The starting design is a 74-residue minibinder that lays its strands and loops against the septum site-determining protein MinC from Burkholderiaceae.

Target sequence: MAPEQASEPVPVSNQPGGQTLVIDRPLRSGQQIYAKGDLVVLAPVSHGAEIIAEGNIHIYAPLRGRALAGVHGNHDARIFCTCLEPELISIAGIYRTTENPLPADVLGKAVQIRLEEEKLMIEPLRLT

Starting binder sequence: EGRLAIYQVENYLFIFMKKPDIKVINKDPPDSDSYENGEVKSFSNKDMLKDPEGRKIIKLIEKKYKIKFEKELQ

The binder's Gly2 and Leu4 form backbone hydrogen bonds with the target's Tyr95 and Gly93. Its Ile25, Lys27 and Val40 gather around the target's Tyr34, while its Arg3, Lys23 and Lys27 form salt bridges with the target's Glu118, Glu50 and Glu54, respectively. Every structure and binding outcome here is computed rather than measured. All substitutions are in the binder.

## Variant 1

Problem: What happens on changing lysine 18 to tyrosine and glutamate 36 to phenylalanine?

Solution: The pair is predicted to weaken binding. Previously, Lys18 rested on the target's Tyr95 and Glu36 formed a salt bridge with its Arg25. The variant cannot be placed reliably, so what the aromatic rings do is unknown.

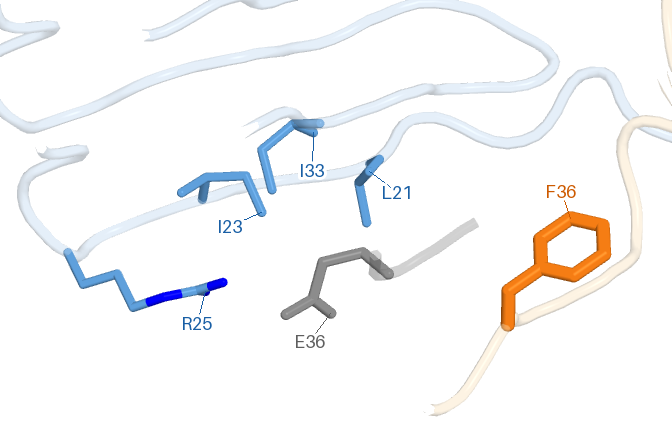
Glutamate 36 to phenylalanine, superimposed on the earlier pose near target Leu21, Ile23, Arg25 and Ile33, with the old side chain gray, the new one orange and the target blue. Dashes in these pictures mark polar contacts in a single prediction; a bond that most other predictions lack is treated as absent in the text.

## Variant 2

Problem: How does the starting design respond to lysine 18 to proline and glutamate 36 to serine?

Solution: Predicted affinity increases, making this the running best. Pro18 touches the target's Leu88 as well as Tyr95, and its compact, nonpolar ring plausibly suits that hydrophobic patch. Ser36 gives up the bridge to the target's Arg25, and the binder's Asp28 loses its bridge to Lys36, so these pairings appear dispensable. Neither substitution can be credited alone.

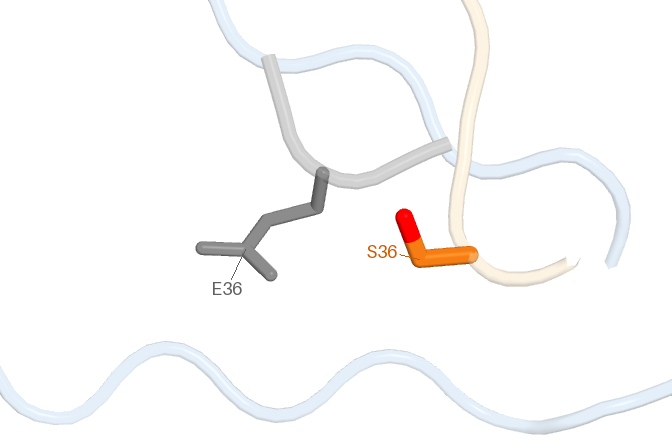
Glutamate 36 to serine, with the old binder superimposed on the new pose and no target residue close enough to draw.

## Variant 3

Problem: What follows from glutamate 1 to glutamine together with asparagine 37 to glutamate?

Solution: This variant comes out ahead in the prediction and becomes the running best. Gln1 keeps a hydrogen bond to the target's Leu120 backbone, adds one to the Glu118 backbone, and packs against Ile94 and Lys119. A neutral amide may sit more comfortably beside that acidic residue. Glu37 retains the contacts of Asn37, adding packing on the target's Lys36 and a backbone hydrogen bond with Tyr34. Either change could be responsible.

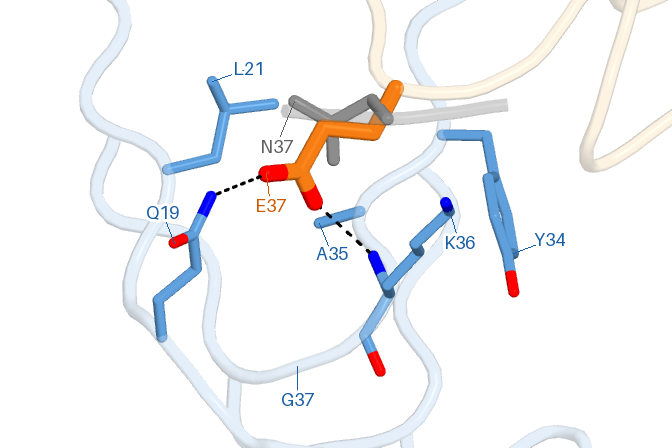
Asparagine 37 to glutamate, beside target Leu21, Tyr34, Ala35 and Lys36.

## Variant 4

Problem: What is the combined effect of glutamine 1 to tyrosine, lysine 23 to leucine, serine 36 to valine and serine 42 to histidine?

Solution: The set is predicted to diminish binding sharply. Tyr1 loses the hydrogen bonds to the target's Glu118 and Leu120. Leu23 packs on the target's Glu50 and Ile52 but cannot form a salt bridge. Val36 lacks the hydroxyl with which Ser36, in the running best, reaches the target's Tyr34 backbone, and His42 loses the hydrogen bond to Gln32. Removing so much polar pairing probably explains the drop.

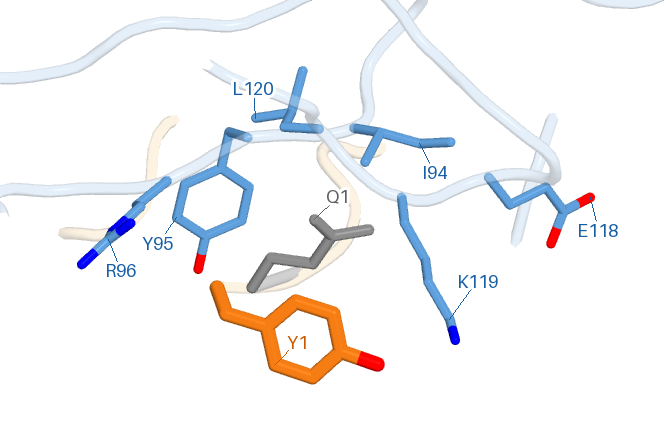
Glutamine 1 to tyrosine, near target Ile94, Tyr95, Glu118, Lys119 and Leu120.

## Variant 5

Problem: How does the design fare with leucine 4 to valine and lysine 27 to tyrosine?

Solution: Predicted affinity decreases steeply. Val4 keeps the contacts of Leu4 with the target's Gly93 and Tyr95. Tyr27 still lies on the target's Tyr34 but loses the salt bridge to Glu54 and the hydrogen bond to Lys36, while the binder's Gln8 loses its bond to His72. The visible damage centres on position 27, though valine may contribute.

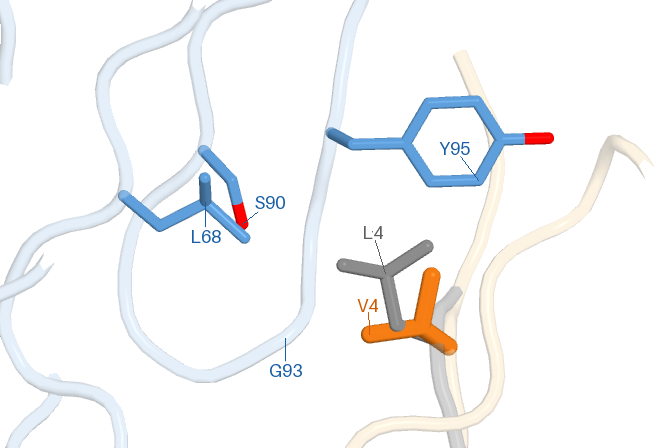
Leucine 4 to valine, among target Leu68, Ser90, Gly93 and Tyr95.

## Variant 6

Problem: What does aspartate 21 to glutamate do alone?

Solution: Predicted binding is essentially unchanged, and the running best stays. Asp21 lies near the like charge of the target's Glu50, whereas Glu21 has no lasting contact. Any relief may be offset by the binder's Met17 leaving the target's Leu88.

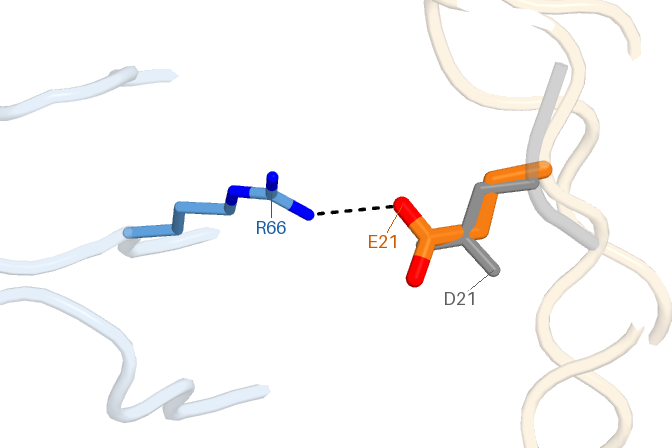
Aspartate 21 to glutamate, near target Arg66.

## Variant 7

Problem: What comes of lysine 27 to isoleucine with glutamate 37 to isoleucine?

Solution: The variant comes out far behind in the prediction. Ile27 keeps only the packing on the target's Tyr34. Ile37 touches only Leu21, losing the hydrogen bonds to the target's Tyr34 and Lys36. Branched hydrocarbons seem poor replacements where the target offers charges and backbone groups to pair with.

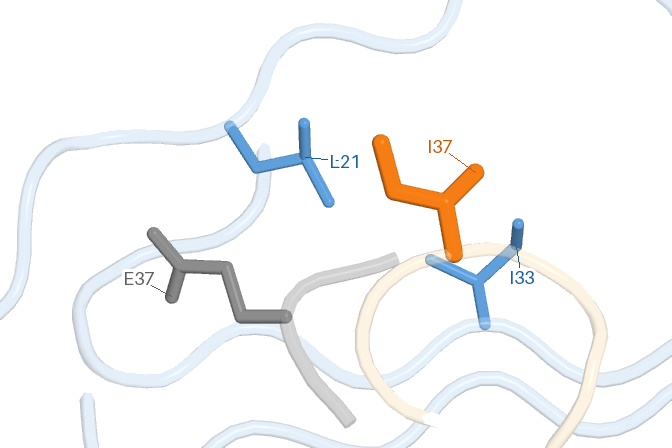
Glutamate 37 to isoleucine, near target Leu21 and Ile33, with the old binder superimposed on the new pose.

## Variant 8

Problem: What happens with leucine 4 to threonine alone?

Solution: It is predicted to weaken binding. Thr4 keeps the contacts with the target's Gly93 and Tyr95 and even adds a hydrogen bond to the Gly93 backbone. Leucine's larger nonpolar surface is probably worth more here than that bond.

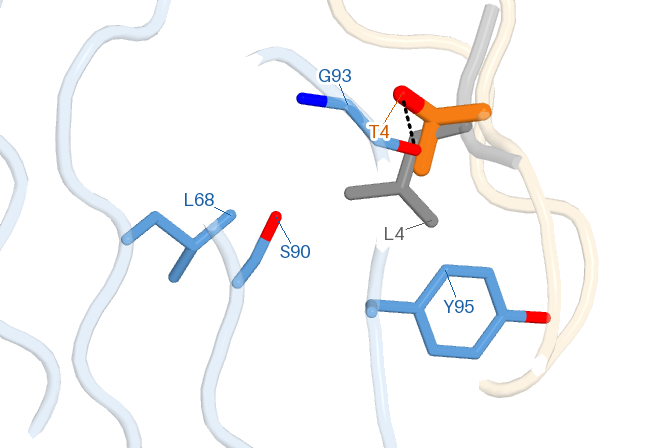
Leucine 4 to threonine, among target Leu68, Ser90, Gly93 and Tyr95.

## Variant 9

Problem: What is the effect of proline 29 to lysine?

Solution: The substitution is predicted to boost binding and joins the running best. Neither residue holds a contact with the target, and the only differences elsewhere are losses, including the binder's Ile15 leaving the target's Leu68 and Val71. The contacts do not explain the gain.

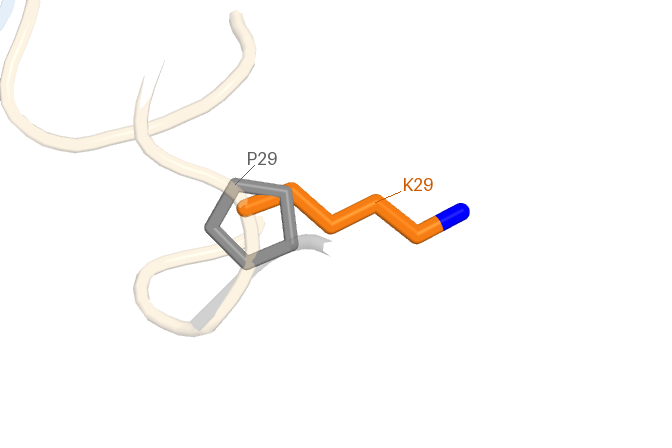
Proline 29 to lysine, with no target residue close enough to draw.

## Variant 10

Problem: How does valine 40 to isoleucine compare?

Solution: Predicted affinity decreases. Val40 now packs only on the target's Gln32, while Ile40 also reaches Ile33 and Tyr34. The extra methyl group may crowd this strand, since touching more residues need not mean fitting better.

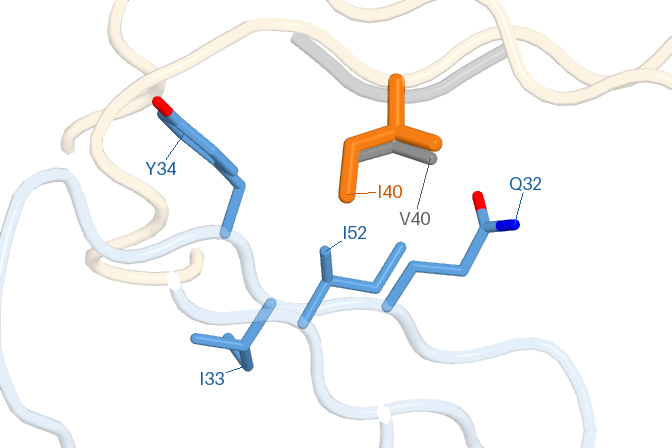
Valine 40 to isoleucine, beside target Gln32, Ile33, Tyr34 and Ile52.

## Variant 11

Problem: What follows from leucine 13 to valine?

Solution: The variant comes out level in the prediction and is not kept. The shorter Val13 leaves the target's Val71, and the binder's Lys27 loses its bridge to Glu54, while Ile15 regains the target's Leu68. Neither lost contact appears indispensable.

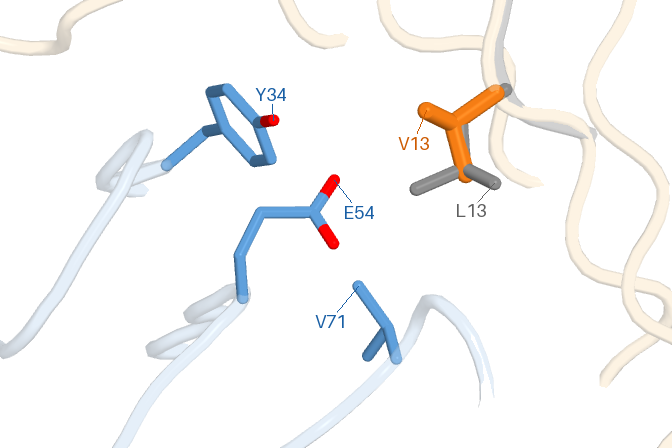
Leucine 13 to valine, near target Tyr34, Glu54 and Val71.

## Variant 12

Problem: What results from leucine 4 to asparagine, glutamine 8 to asparagine, methionine 17 to serine and tyrosine 35 to tryptophan?

Solution: Together they are predicted to weaken binding greatly. In the running best, Leu4 covers the target's Gly93 and Tyr95, Met17 its Leu68 and Leu88, and Gln8 its His72, while Tyr35 only grazes the surface. No dependable pose emerges for the variant. Small polar residues at 4 and 17 may strip away needed hydrophobic packing, but that remains an inference.

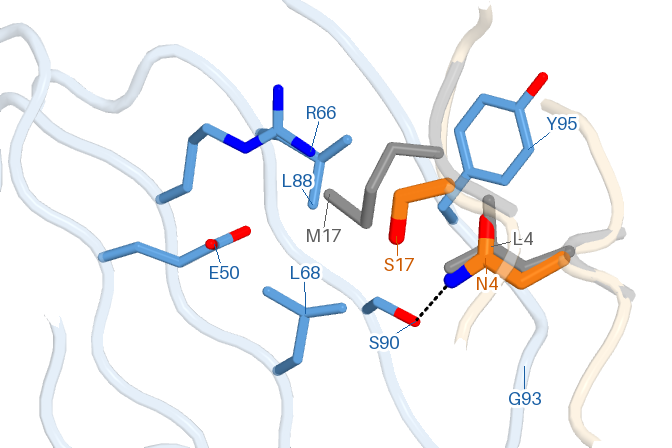
Leucine 4 to asparagine and methionine 17 to serine, near target Leu68, Leu88, Gly93 and Tyr95.

## Variant 13

Problem: What happens with glutamine 8 to serine, aspartate 21 to glutamate, serine 32 to lysine and isoleucine 57 to valine?

Solution: The combination is predicted to strengthen binding and becomes the running best. Ser8 largely withdraws from the target's His72. Glu21 keeps the salt bridge that Asp21 by now makes with the target's Arg66, but also approaches the like-charged Glu50. Binder positions 32 and 57 stay off the interface. These contacts leave the improvement unexplained.

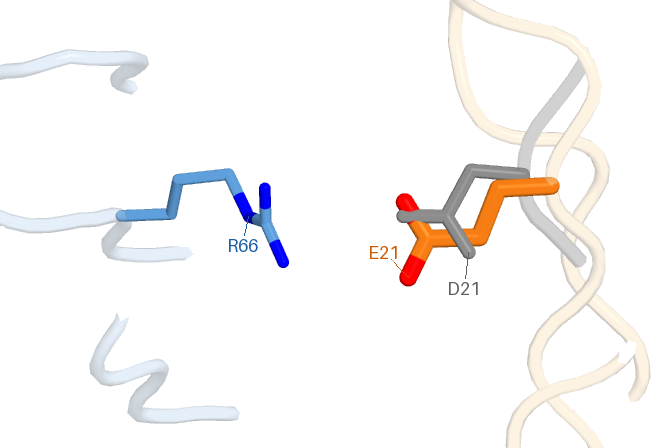
Aspartate 21 to glutamate, beside target Arg66.

## Variant 14

Problem: How do lysine 27 to proline and valine 40 to isoleucine fare together?

Solution: They come out behind in the prediction. Pro27 stays on the target's Tyr34 but loses the polar links to Lys36 and Glu54. Ile40 again extends to the target's Ile33 and Tyr34. Because it lowers predicted affinity alone in variant 10, proline's share is uncertain.

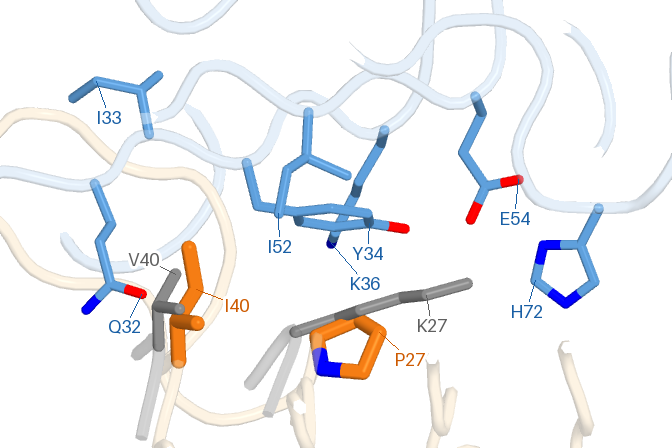
Lysine 27 to proline and valine 40 to isoleucine, near target Gln32, Tyr34, Lys36 and Glu54.

## Variant 15

Problem: What does glutamate 37 to glutamine do?

Solution: Predicted affinity holds about steady, so Glu37 stays. Gln37 preserves the packing on the target's Leu21, Tyr34 and Ala35 and the hydrogen bonds to the Tyr34 and Lys36 backbones. Shape and hydrogen bonding seem to matter more here than charge.

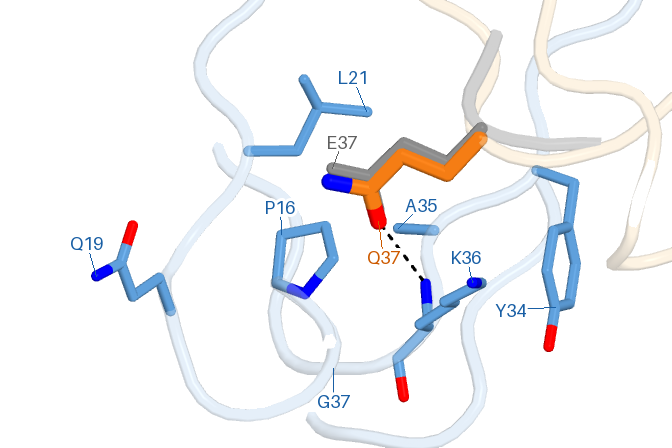
Glutamate 37 to glutamine, beside target Leu21, Tyr34, Ala35 and Lys36.

## Variant 16

Problem: What is the result of lysine 27 to proline with glycine 54 to alanine?

Solution: The pair is predicted to diminish binding. Pro27 again loses the links to the target's Lys36 and Glu54, having neither a charge nor a backbone amide hydrogen. The binder's Ala54, like the glycine it replaces, sits in a helix without touching the target. Proline is therefore the likelier cause, though it is never tested alone.

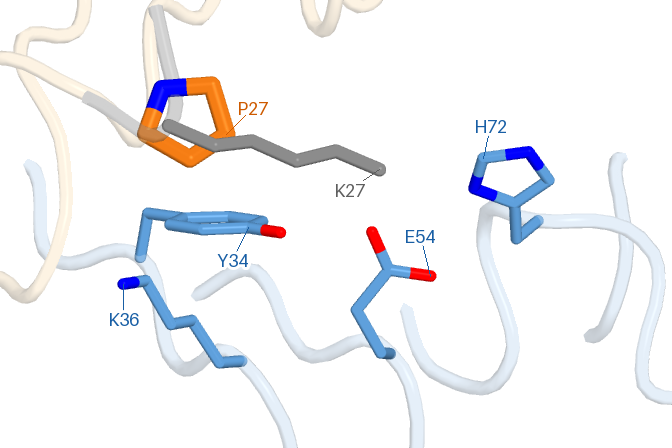
Lysine 27 to proline, near target Tyr34, Lys36, Glu54 and His72.

## What the target wants

The best design overall is variant 13, which also carries the substitutions from variants 2, 3 and 9. It comes out far ahead of the starting design in the prediction, with a confidently modelled interface.

Final binder sequence: QGRLAIYSVENYLFIFMPKPEIKVINKDKPDKDSYSEGEVKSFSNKDMLKDPEGRKVIKLIEKKYKIKFEKELQ

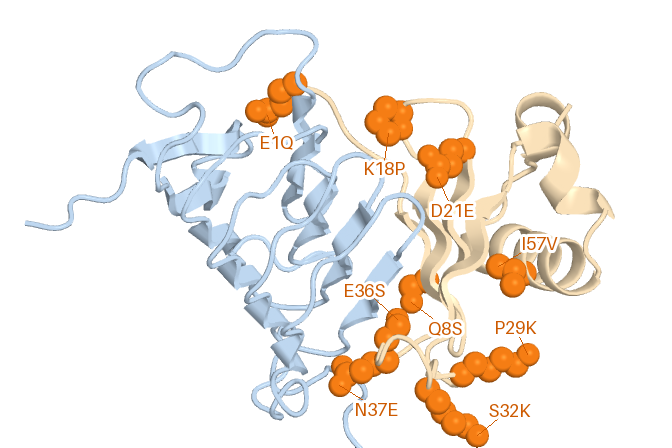
The final complex, with the target pale blue, the binder pale orange and side chains that differ from the start as orange spheres.

Around the target's Leu68, Leu88 and Tyr95, the predictions favor nonpolar side chains: Leu4, Met17 and Pro18. Nearby, the binder's Gly2 and Leu4 pair with the target backbone, Gln1 supplies a hydrogen-bonding amide, and Arg3 meets the target's Glu118.

Around the target's Tyr34, they favor modest hydrophobic packing from Ile25 and Val40, bordered by polar groups: serines at 36 and 42, and glutamate or glutamine at 37. Lysines at 23 and 27 complement the target's Glu50 and Glu54, although that support comes from combined substitutions.

The predictions argue against threonine at 4 and isoleucine at 40 and, less directly, against any smaller residue tried at 4 or trading the polar border for hydrophobic side chains. Binder positions 13, 21 and 37 tolerate conservative changes.